Designing a minibinder against quinone oxidoreductase

The target is quinone oxidoreductase: MATRQKLMRAVRVFEFGGPEVLKLQSDIAVPIPKDHQVLIKVHACGVNPVETYIRSGTYSKKPLLPYTPGSDVAGVIEAVGDNASAFKKGDRVFTSSTISGGYAEYALAADHTVYKLPEKLDFKQGAAIGIPYFTACRALIHSARVKAGESVLVHGASGGVGLAACQIARAYGLKVLGTAGTEEGQKIVLQNGAHEVFNHREVNYIDKIKKYVGEKELM

The starting binder is: MIAFIVALNGGILTLFIPAIPLSALDSLPPDEREEFEDDVESFRELLESFAEDAESPEARRDLREALRRMDERLANPKEDSPLVFPVDYRPRQ

All structures and binding outcomes here are predictions from a model, not measurements.

What do L8H and F16L, in the binder's first and second strands, do to the starting design?

Result: Predicted binding is essentially unchanged, so neither is kept. The pose shifts, but H8 retains the backbone hydrogen bond to target S151 while its side chain trades V213 for E217. L16 meets target A136 instead of T135 and A139.

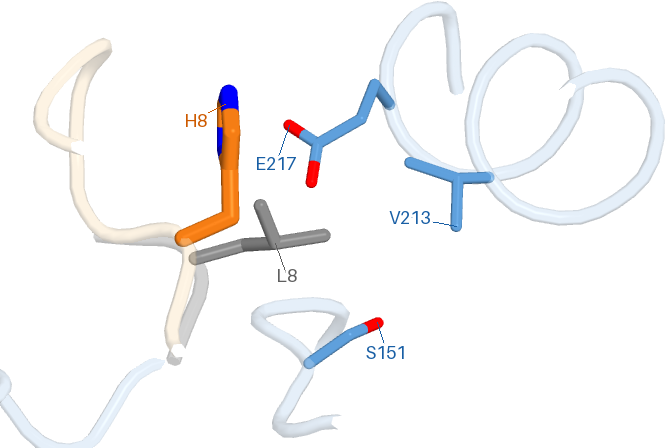
L8H near target S151, V213 and E217, with the old side chain gray, the new one orange and target residues blue. Each close-up shows one of several predicted models, with close polar atoms joined by dashes; only those that persist from model to model count as bonds in the text.

How do F4T and V6Y fare in the first strand?

Result: Computed binding goes down sharply. The binder shifts, and these positions lose their backbone hydrogen bonds to target H155 and L153. Pairing with that target strand probably anchors the binder.

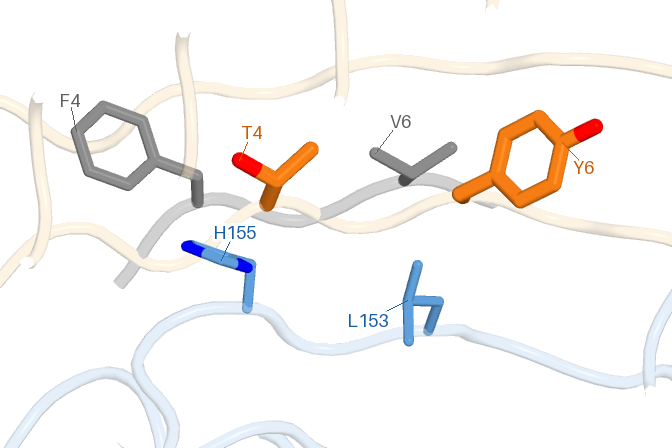
V6Y and F4T with target L153 and H155.

What happens with I2Q, near the binder's N-terminus, and V6E?

Result: The pair is computed to be unfavorable. In a different pose, Q2 loses the light contact I2 made with target H155 and G156. E6 only grazes target K147 and E150, giving up the backbone bond to L153.

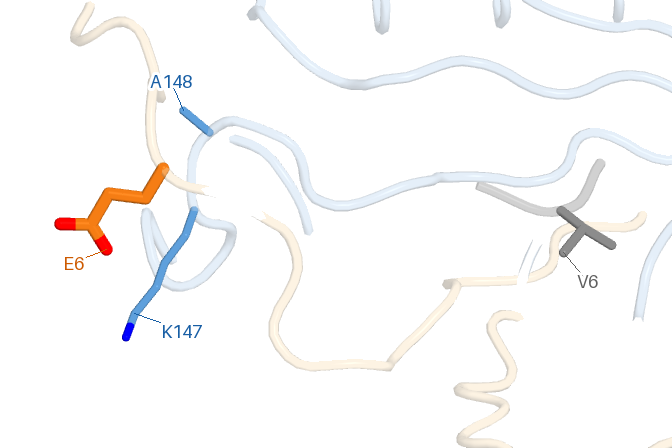
V6E near target K147 and A148, with the old binder laid onto the new pose.

How about A3S, just before the first strand, with S42I in the second helix?

Result: The design ranks far lower, and the model cannot place it reliably. A3 lay against target V161, while S42 hydrogen-bonded to H155 and H200. Isoleucine has no hydroxyl for such bonds, which may explain part of the loss.

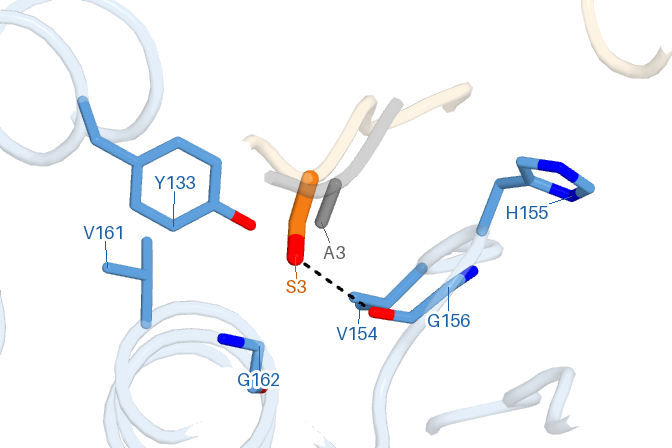
A3S with target Y133, H155, V161 and G162.

What follows from A3L with F43M, in the second helix?

Result: Predicted binding is greatly reduced. L3 reaches target G162 as well as V161, so extra contact is no guarantee of a gain. M43 still rests against target H155 but lacks the backbone hydrogen bond F43 made to it.

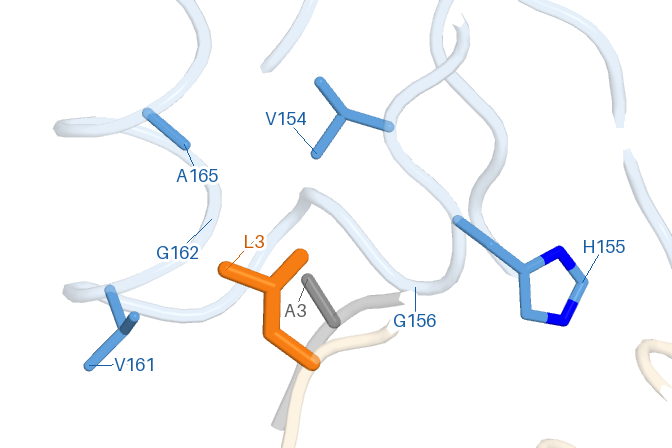
A3L with target H155, V161 and G162.

What is the effect of S27I, in the first helix, with F43Q?

Result: This pair is expected to reduce affinity. I27 turns a glancing contact with target Y53 into a firmer one. However, the pose shifts, binder Q43 and D39 lose backbone bonds to target H155, and S42 loses its bond to H200. Those losses plausibly outweigh the gain.

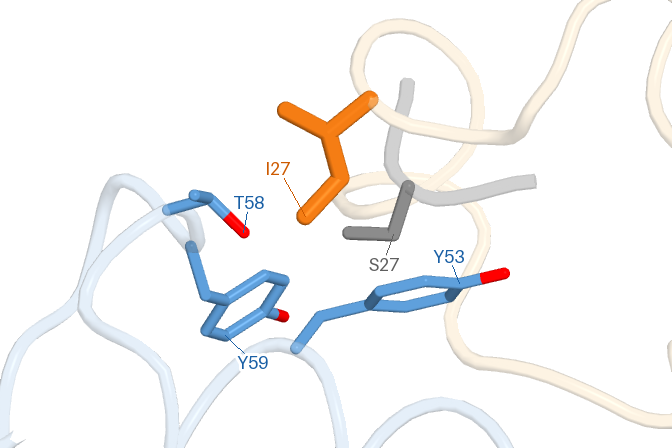
S27I near target Y53, T58 and Y59, with the old binder laid onto the new pose.

How does the second helix take E35Y and E45F?

Result: Computed binding goes down. The rings settle against target R201 and I206, which the glutamates only brushed. But binder S42 loses hydrogen bonds to the H155 and H200 side chains, despite gaining one to the H200 backbone, and D39 loses its bond to H155. These polar links may matter more than added bulk.

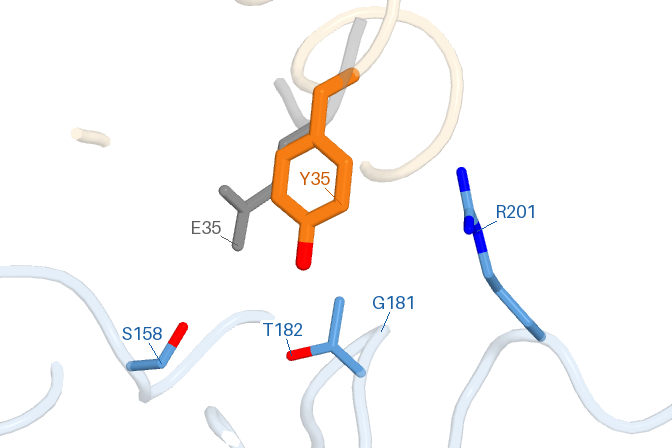
E35Y with target S158, T182 and R201.

And D39E with L46R, in the same helix?

Result: The substitutions are computed to be strongly unfavorable, with no dependable pose. D39 had bonded to target H155 and H200, and L46 lay against I206. A longer acid could upset those bonds, and a charge may suit the hydrophobic patch poorly.

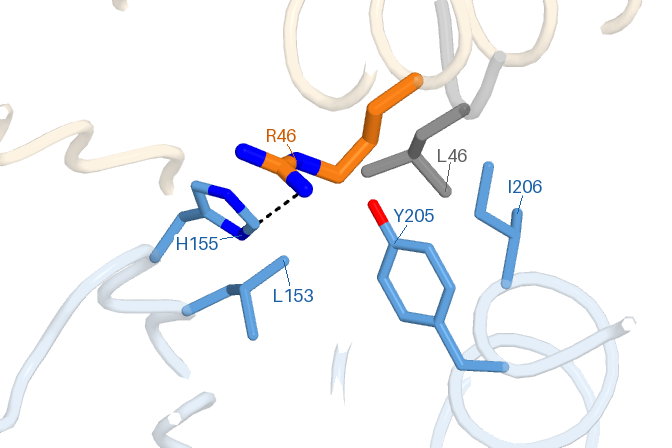
L46R with target L153, H155, Y205 and I206.

What do F4V and E35K do together?

Result: The design ranks lower. V4 keeps the backbone bond to target H155 but loses the ring's contact with it, and binder N9 loses its bond to target A144. K35 sits loosely beside target R201, where like charges may repel.

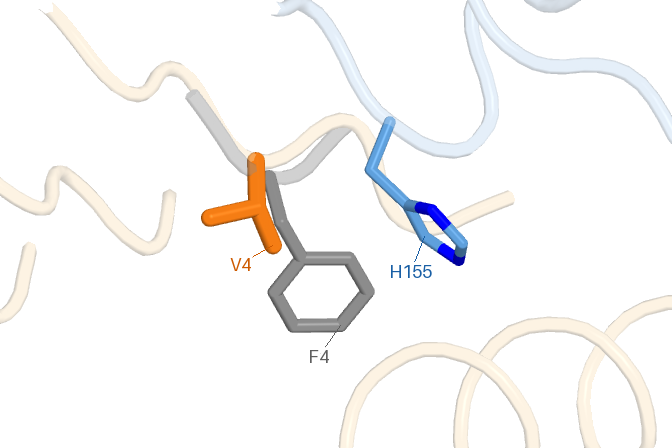
F4V with target H155.

What happens when A3L is paired with S42Q?

Result: Computed binding falls steeply. The pose shifts, moving L3 to target Y133. Q42 still bonds to target H200 but not H155, which also loses its backbone bonds with binder D39 and F43. The site may be too tight for these larger residues.

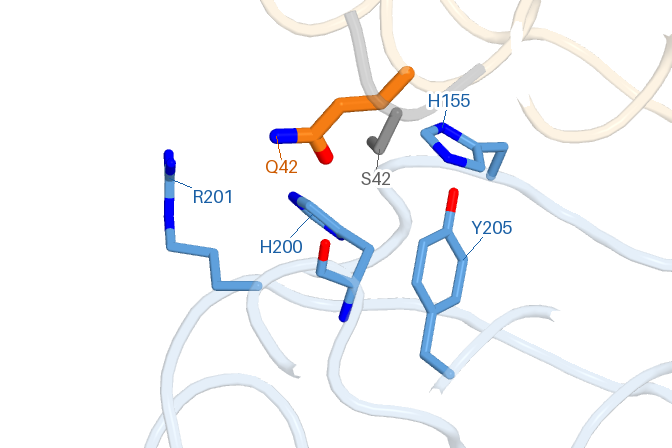
S42Q with target H155, H200, R201 and Y205.

How does F43T fare with K78L, in a binder loop?

Result: Predicted binding is much reduced. Position 78 has no lasting target contact either way, which points to F43T as the likelier cause. The small T43 hardly reaches target H155, the pose shifts, and binder D39 and S42 each lose hydrogen bonding at the target histidines.

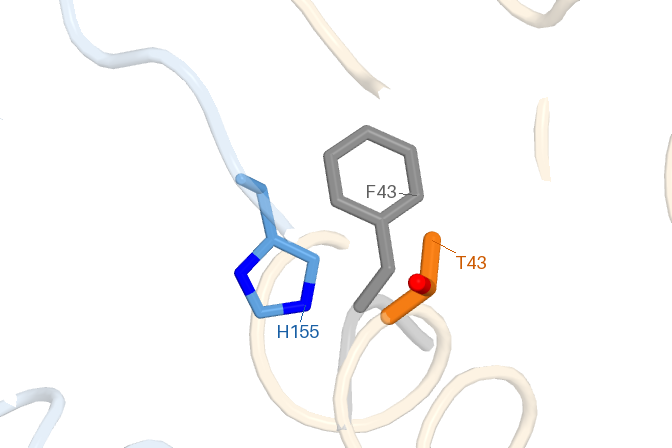
F43T with target H155.

What about L8F with K78Q?

Result: Predicted binding is improved, and this becomes the best design so far. F8 keeps the backbone bond to target S151 and the contact with V213, and also spreads over S151, V152, L153 and E217. Q78 makes no persistent contact, so the broad hydrophobic ring is the likelier contributor, though it is not tested alone.

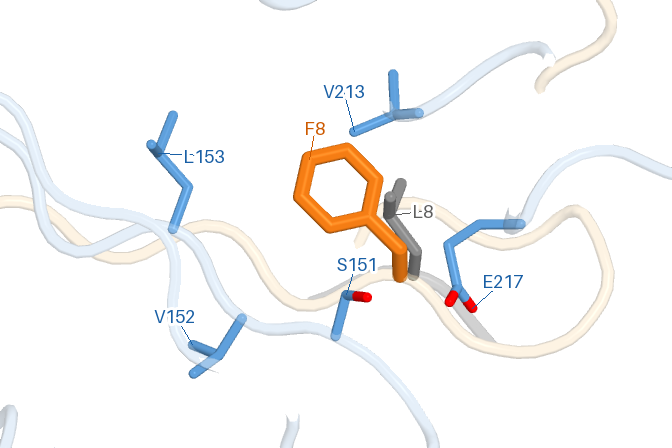
L8F with target S151, V152, L153, V213 and E217.

On this new base, what do I5L in the first strand and Y89M near the C-terminus do?

Result: Predicted binding is about the same, and neither is kept. L5 nestles against target C137, L140 and V154, where I5 made only light contacts, while M89 loosens the hold Y89 had on L218. The effects may cancel.

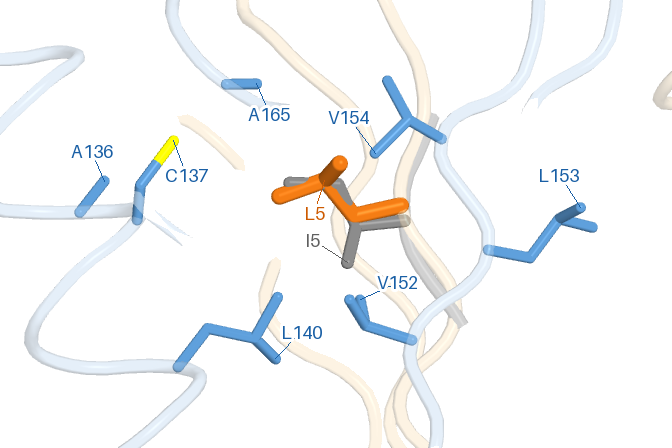
I5L with target C137, L140 and V154.

How do F4L and F50D, the latter in the second helix, fare?

Result: The design ranks far below the best so far, and its pose is uncertain. The pair removes the rings that lay against target H155 and K210. Aspartate might pair with lysine, but cannot replace a hydrophobic face.

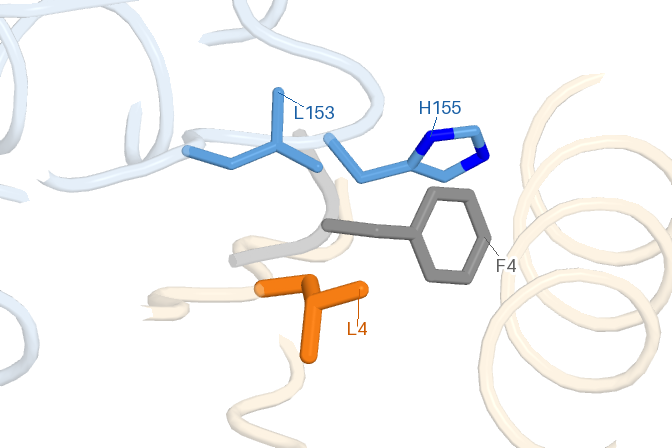
F4L with target L153 and H155.

What comes of F16W with D38E, in the second helix?

Result: Computed binding goes up, and both are carried forward. W16 gives up the contacts F16 made with target A136 and A139, while E38 preserves the salt bridge to R201. Binder F8, F50 and Y89 now meet target M219, with F8 leaving V213 and E217. That rearrangement may help, but the contacts do not clearly explain the gain.

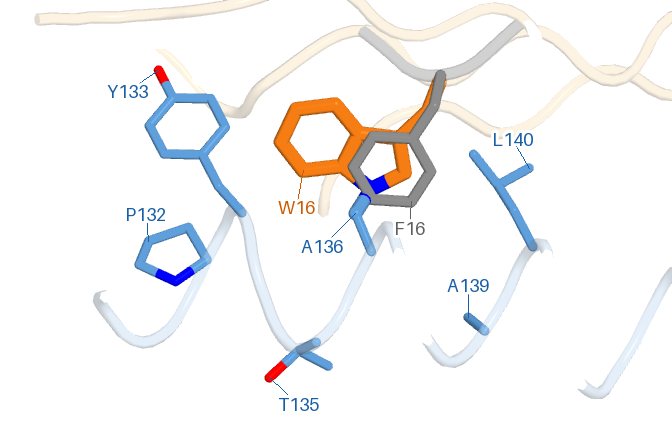
F16W with target T135, A136, A139 and L140.

What do A3V and F4L do to this design?

Result: They are expected to reduce affinity greatly. V3 presses against target Y133, V161 and G162, and L4 keeps both the backbone bond and the contact with H155. Binder F8 slips off target V152 and M219, and S42 loses side-chain contact with Y205. Crowding at position 3 is possible, but the contacts leave the size of the drop unexplained.

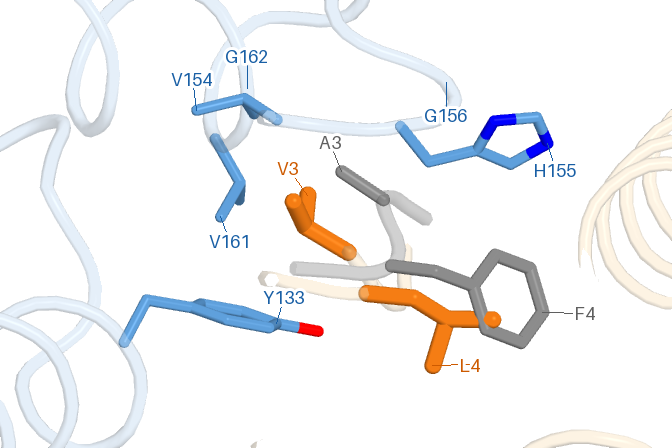
A3V and F4L with target Y133, H155, V161 and G162.

The best design overall carries L8F, F16W, D38E and K78Q. It ranks far higher than the start, and its predicted interface is confident.

Its sequence is: MIAFIVAFNGGILTLWIPAIPLSALDSLPPDEREEFEEDVESFRELLESFAEDAESPEARRDLREALRRMDERLANPQEDSPLVFPVDYRPRQ

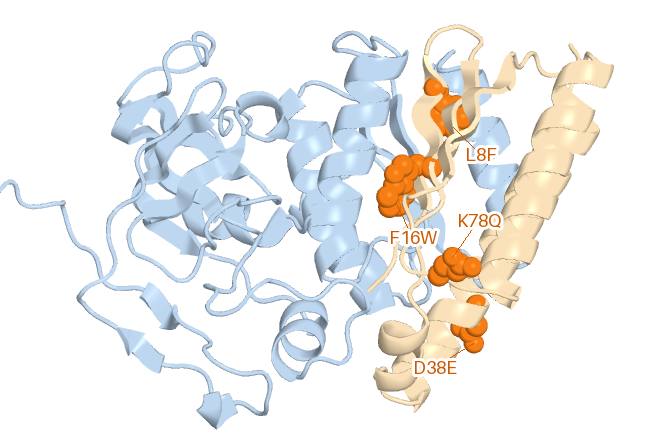
The final complex, with the target pale blue, the binder pale orange and the side chains that differ from the start as orange spheres.

Against this target, the predictions favor a binder strand that pairs through F4, V6 and F8 with target H155, L153 and S151, with a broad hydrophobic side chain at position 8. Along the second helix, they favor an acid at 38 for target R201, short polar D39 and S42 for H155 and H200, and aromatic F43 against H155. Further on, hydrophobic L46 covers target I206, F50 meets K210 and M219, and S49 and D53 give K210 polar partners.

The predictions argue against replacing binder A3, F4, V6, S42 or F43, putting charges at 46 or 50, or gaining peripheral contact at the cost of the bonds around target H155 and H200. Because substitutions come in pairs, these preferences remain inferences for any single position.